Biochemist: The target is the bacterial large ribosomal subunit protein uL18: MKKQEEKRLRLVVFRSNKYISAQIVDDEKQLTLVGVSEKDLAKNKEKATKSARAALVGEILAAKALKKGLKKIRFDRRGYRYHGRIKALAEAARKGGLDF

The starting minibinder is: MSEREIIEIIIDLRNIYYRILRMIEELRREAEEEENGEERKAIEDYIADLEDILDDIEFDIRDFERELRRVRAQ

All structures and effects on binding here are computed, and none is measured.

The first candidate swaps binder residues D12N, M23R, Y46F and D49N. What happens?

Structural biologist: The modelled interaction gets much stronger, and this becomes the working design. The starting binder has no reliable placement. Now N12 touches target G96, R23 lies against target L56, and N49 hydrogen-bonds to the backbone of target L41. F46 nestles among target L41, A42, E46, R53 and L56. Shedding two negative charges and a hydroxyl may ease burial, but no swap can be credited alone.

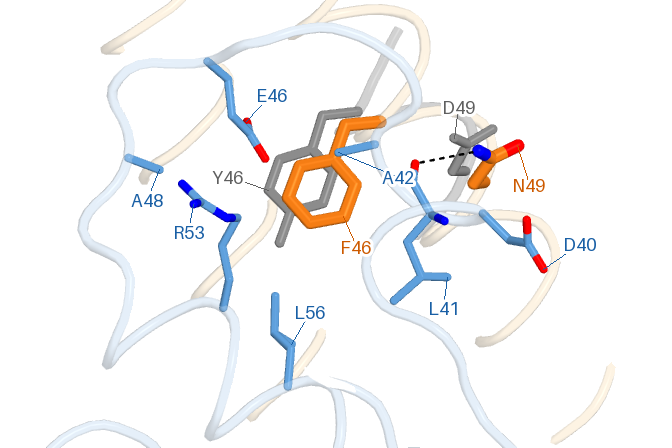
Binder swaps Y46F and D49N, with old side chains gray and new ones orange, beside target L41, A42, E46, R53 and L56 in blue. Throughout, dashed lines are the polar contacts of just the one model drawn; the text goes by what most predictions agree on, which may be fewer bonds.

Biochemist: What about adding I16T, R23P, E30D and E39A?

Structural biologist: That is predicted to be very harmful, leaving no dependable pose. Threonine puts a polar group where I16 meets target E59, A62, A63 and G96, while proline probably distorts the first helix where R23 meets target L56.

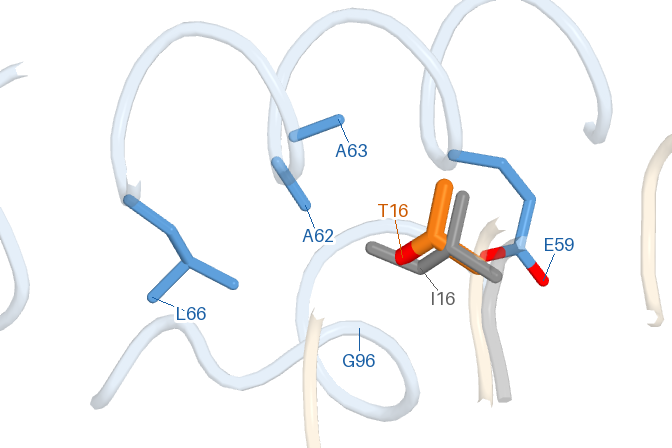
I16T overlaid on the working design's pose, with target E59, A62, A63 and G96.

Biochemist: And E8D, I9R, I24V and N36D?

Structural biologist: The modelled interaction gets far weaker, with no trustworthy placement. Shorter aspartate may miss E8's salt bridge to target K71, and arginine brings charge where I9 rests on target L66. Binder I24 and N36 have no consistent contacts to lose.

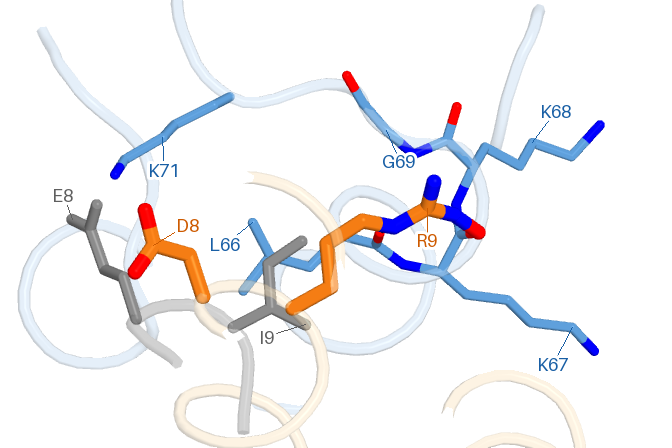
I9R and E8D near target L66 and K71.

Biochemist: How do E8D, R23M, F46Y and E58D fare?

Structural biologist: They are predicted to be very harmful, and the pose becomes uncertain. Two swaps restore starting residues where R23 and F46 meet target L56. Tyrosine's hydroxyl may be awkward to bury there, though the bridge to target K71 is also at risk.

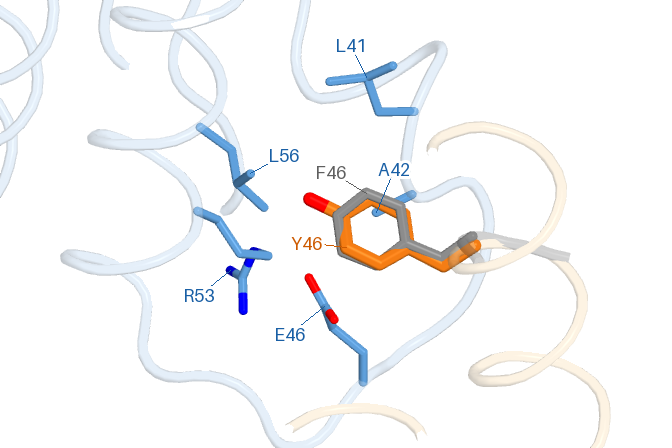
F46Y among target L41, A42, E46, R53 and L56.

Biochemist: Suppose the swaps are E8Q, N12L, F46Y and I53L.

Structural biologist: The modelled interaction weakens sharply, and no clear pose remains. Besides the added hydroxyl at binder position 46, the charge facing target K71 disappears, the amide beside target G96 turns hydrophobic, and the side chain against target I60 changes its branching. Any could contribute.

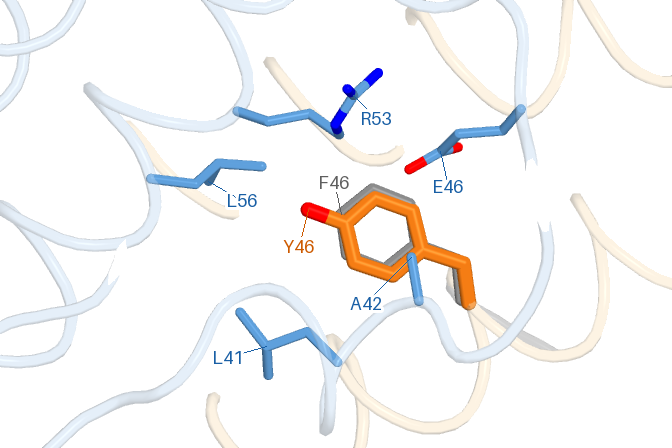
F46Y superimposed on the working design's pose, beside target L41, A42 and L56.

Biochemist: What about I20M, R23Y, E30M and F46L?

Structural biologist: This candidate is predicted to be very harmful and cannot be placed reliably. R23 and F46 both rest on target L56, which I20 grazes, so one patch is reshaped from several sides. Leucine may not fill the space that the phenyl ring covers.

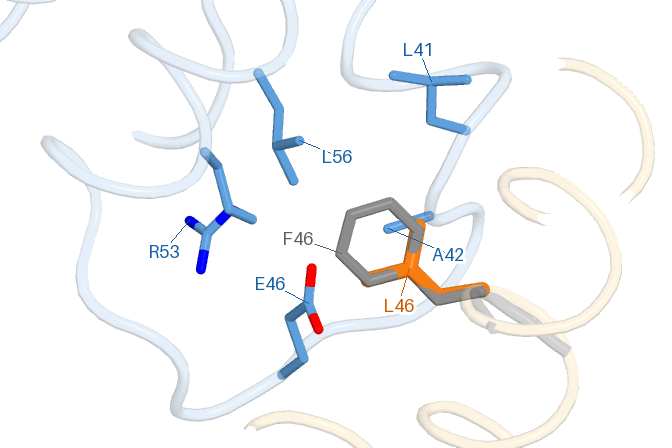
F46L overlaid on the working design's pose, with target L41, E46 and L56.

Biochemist: And N12H, L13Y, E30L and E34N?

Structural biologist: The modelled interaction is much weaker, without a settled pose. Rings may crowd the spots where N12 meets target G96 and L13 meets target A63 and L66. E34N also removes the charge pairing with target K47.

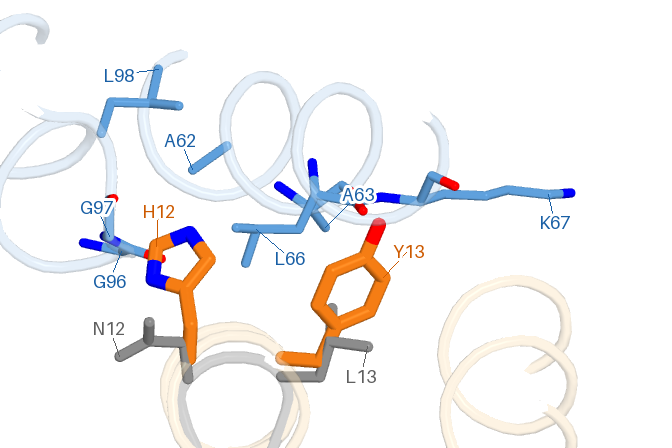
L13Y and N12H laid onto the working design's pose, near target A63, L66 and G96.

Biochemist: What do I9R, N12Q, F46Y and D60F do?

Structural biologist: They are predicted to be very harmful, with placement uncertain. All alter contact residues. In particular, phenylalanine cannot replace D60's salt bridge to target K67, and arginine probably suits target L66 less well than I9 does.

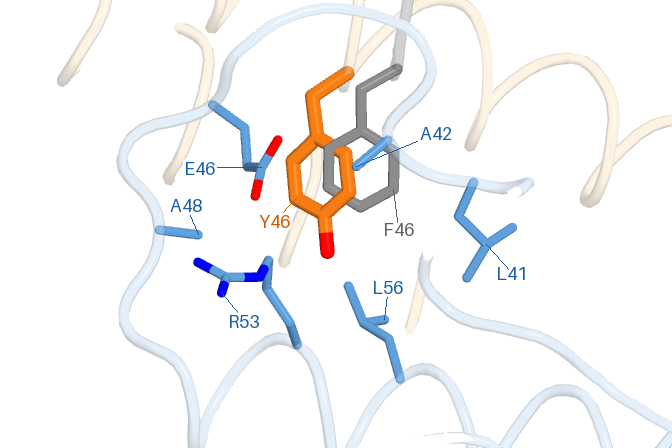
F46Y with target L41, A42, E46, A48, R53 and L56.

Biochemist: And just F46Y and D60F?

Structural biologist: The modelled interaction again gets far weaker. Altering the ring beside target L41 and the acid facing target K67 is enough to lose a dependable pose, although their shares cannot be separated.

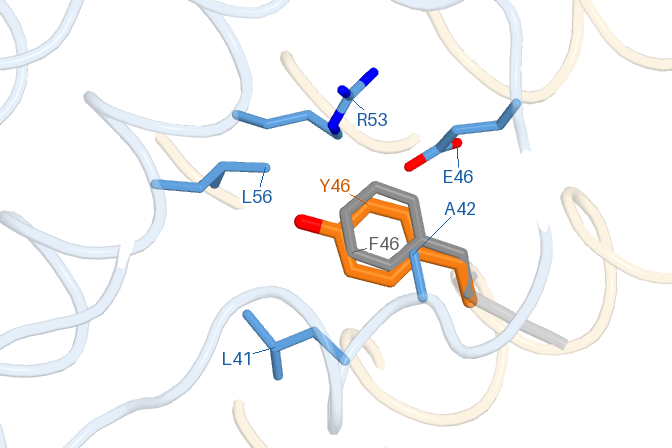
F46Y overlaid on the working design's pose, near target L41, R53 and L56.

Biochemist: How about Y17F and A48D?

Structural biologist: The pair is predicted to be very harmful, leaving no reliable pose. Neither original residue touches the target consistently, so the contacts don't explain this. Aspartate might destabilize the second helix.

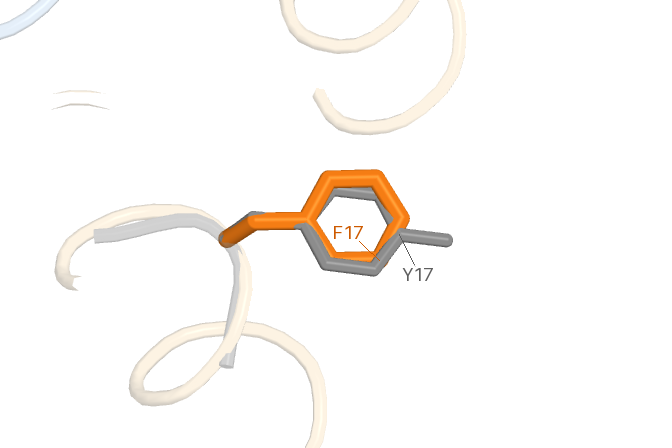
Y17F laid onto the working design's pose, with no target residue close enough to draw.

Biochemist: What happens with N12Y and F46M?

Structural biologist: The modelled interaction weakens greatly, and the placement is unclear. Tyrosine may be too bulky for N12's spot against target G96, while flexible methionine may cover target L41 and L56 less well than a flat ring.

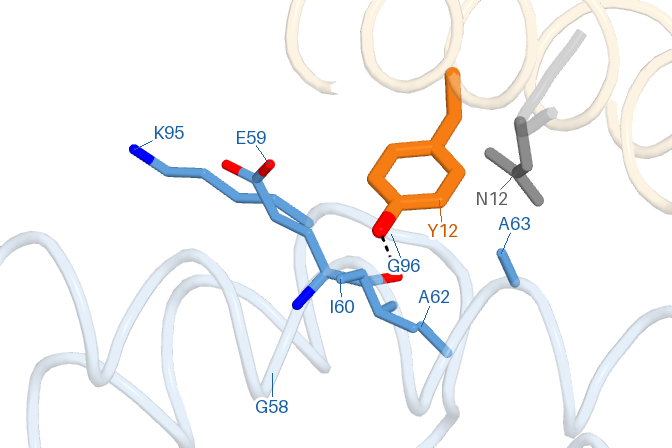
N12Y near target E59, A62, K95 and G96.

Biochemist: And E26R with I43L?

Structural biologist: That is predicted to be helpful, and both swaps join the working design. I43 has no consistent contact, whereas L43 lies against target K45 and E46, perhaps along their carbon stems. Position 26 makes no lasting contact before or after. Elsewhere, R23 gains a salt bridge to target E46, L27 leans on that same residue, and E30 hydrogen-bonds to the backbone of target K47, while F46 loses touch with target R53. A closer fit around this target loop may explain the gain, but neither swap is isolated.

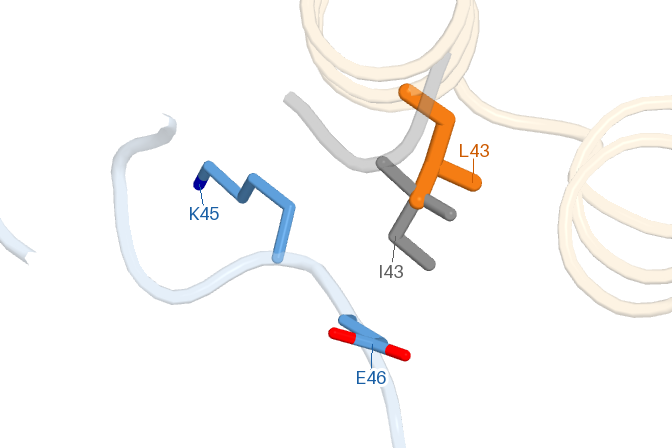
I43L beside target K45 and E46.

Biochemist: From there, what about R19Q, E39Q, L43R and I53M?

Structural biologist: The modelled interaction gets much weaker, with no firm pose. R19Q gives up a salt bridge to target E59, despite removing a like charge near target K95. Target K45, which E39 and L43 touch, would face a more positive surface and may be repelled. The packing on target I60 could change too.

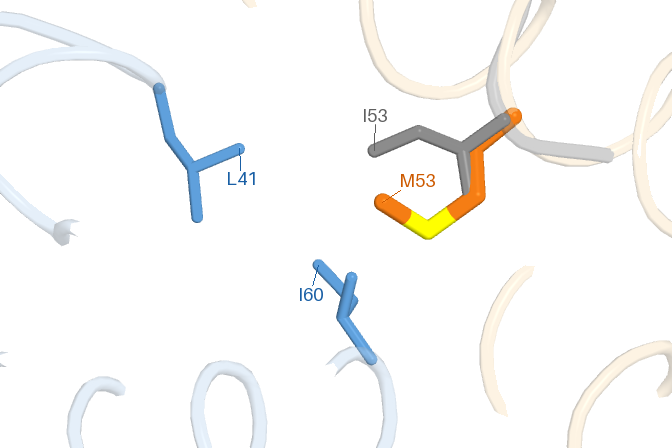
I53M overlaid on the working design's pose, with target L41 and I60.

Biochemist: How do E8Q, N12L, N49D and F64Y fare?

Structural biologist: They are predicted to be very harmful, and the pose is unresolved. Aspartate lacks the amide donor that N49 probably offers the backbone of target L41. The other swaps alter contacts with target K71, G96 and K67, so the cause remains open.

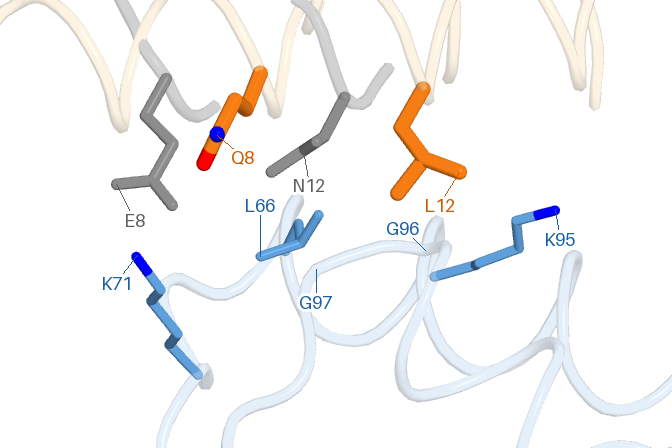
N12L and E8Q near target K71 and G96.

Biochemist: And E30Q, A42F, L50F and D60Y?

Structural biologist: The modelled interaction becomes far weaker and has no dependable geometry. Rings may overfill the spaces where binder A42 meets target K45 and L50 meets target L56. D60Y removes the acid pairing with target K67, and E30Q could disturb the hydrogen bond to target K47.

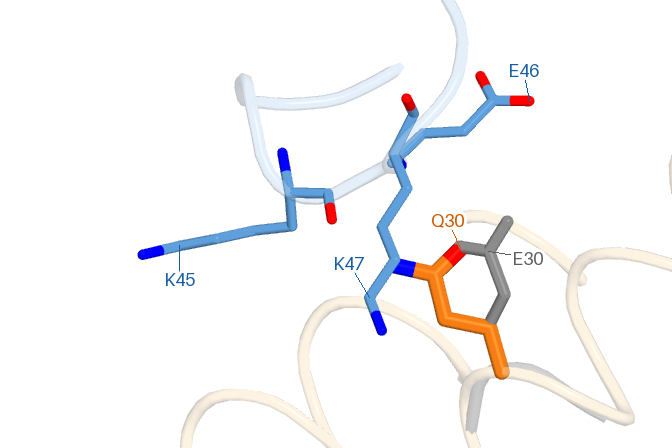
E30Q superimposed on the working design's pose, with target K45, E46 and K47.

Biochemist: What about I16V and F46I?

Structural biologist: That pair is predicted to be very harmful, with no reliable placement. Both stay hydrophobic but shrink, which may leave gaps where I16 covers target A62 and A63 and F46 covers target L41 and L56.

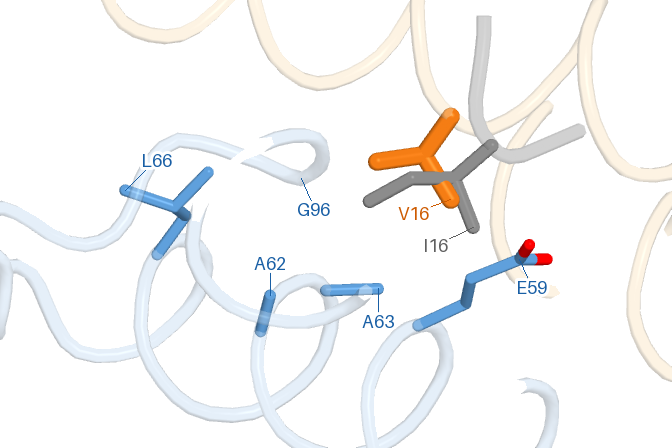
I16V beside target E59, A62, A63 and G96.

Biochemist: And E8T with F46W?

Structural biologist: The modelled interaction gets much weaker, and the pose is uncertain. Threonine cannot keep E8's salt bridge to target K71, and tryptophan may be too large for F46's place between target L41 and L56.

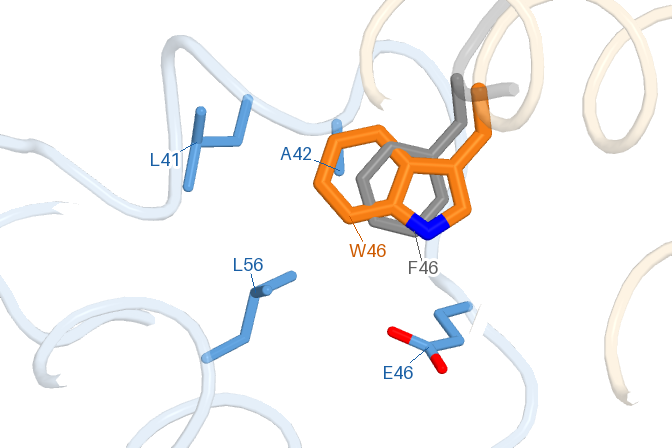
F46W among target L41, A42, E46 and L56.

Biochemist: Which design comes out best overall?

Structural biologist: The one carrying D12N, M23R, E26R, I43L, Y46F and D49N. Its interface is confidently predicted, and its modelled interaction is far stronger than the starting binder's. Its sequence is: MSEREIIEIIINLRNIYYRILRRIERLRREAEEEENGEERKALEDFIANLEDILDDIEFDIRDFERELRRVRAQ

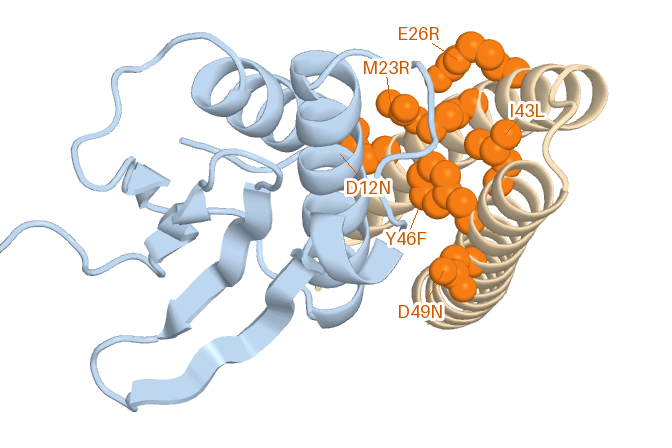
The whole final complex, with the target pale blue, the binder pale orange and side chains that differ from the start as orange spheres.

Biochemist: So what does this target want from a binder?

Structural biologist: The predictions favor two helices with a closely fitted hydrophobic face. On the first, I9, L13, I16 and I20 cover target L66, A63, A62 and L56. On the second, F46 sits among target L41, A42, E46 and L56, while L50, I53 and I57 meet target L56, I60 and A63. Binder L27 and L43 extend that face onto the loop around target E46, and F64 rests on target K67.

Around it, they favor complementary charges: E8 for target K71, R19 for target E59, R23 for target E46 and D60 for target K67. Small neutral amides suit position 12, beside target G96, and position 49, at the backbone of target L41, while E30 reaches the backbone of target K47.

They disfavor candidates that remove those charge pairs, put charge or extra bulk into the hydrophobic face, trim its side chains, or place proline within a helix. Every candidate replacing F46 fares much worse, but each carries other swaps too, so keeping phenylalanine there, like the other preferences, is an inference from combined changes.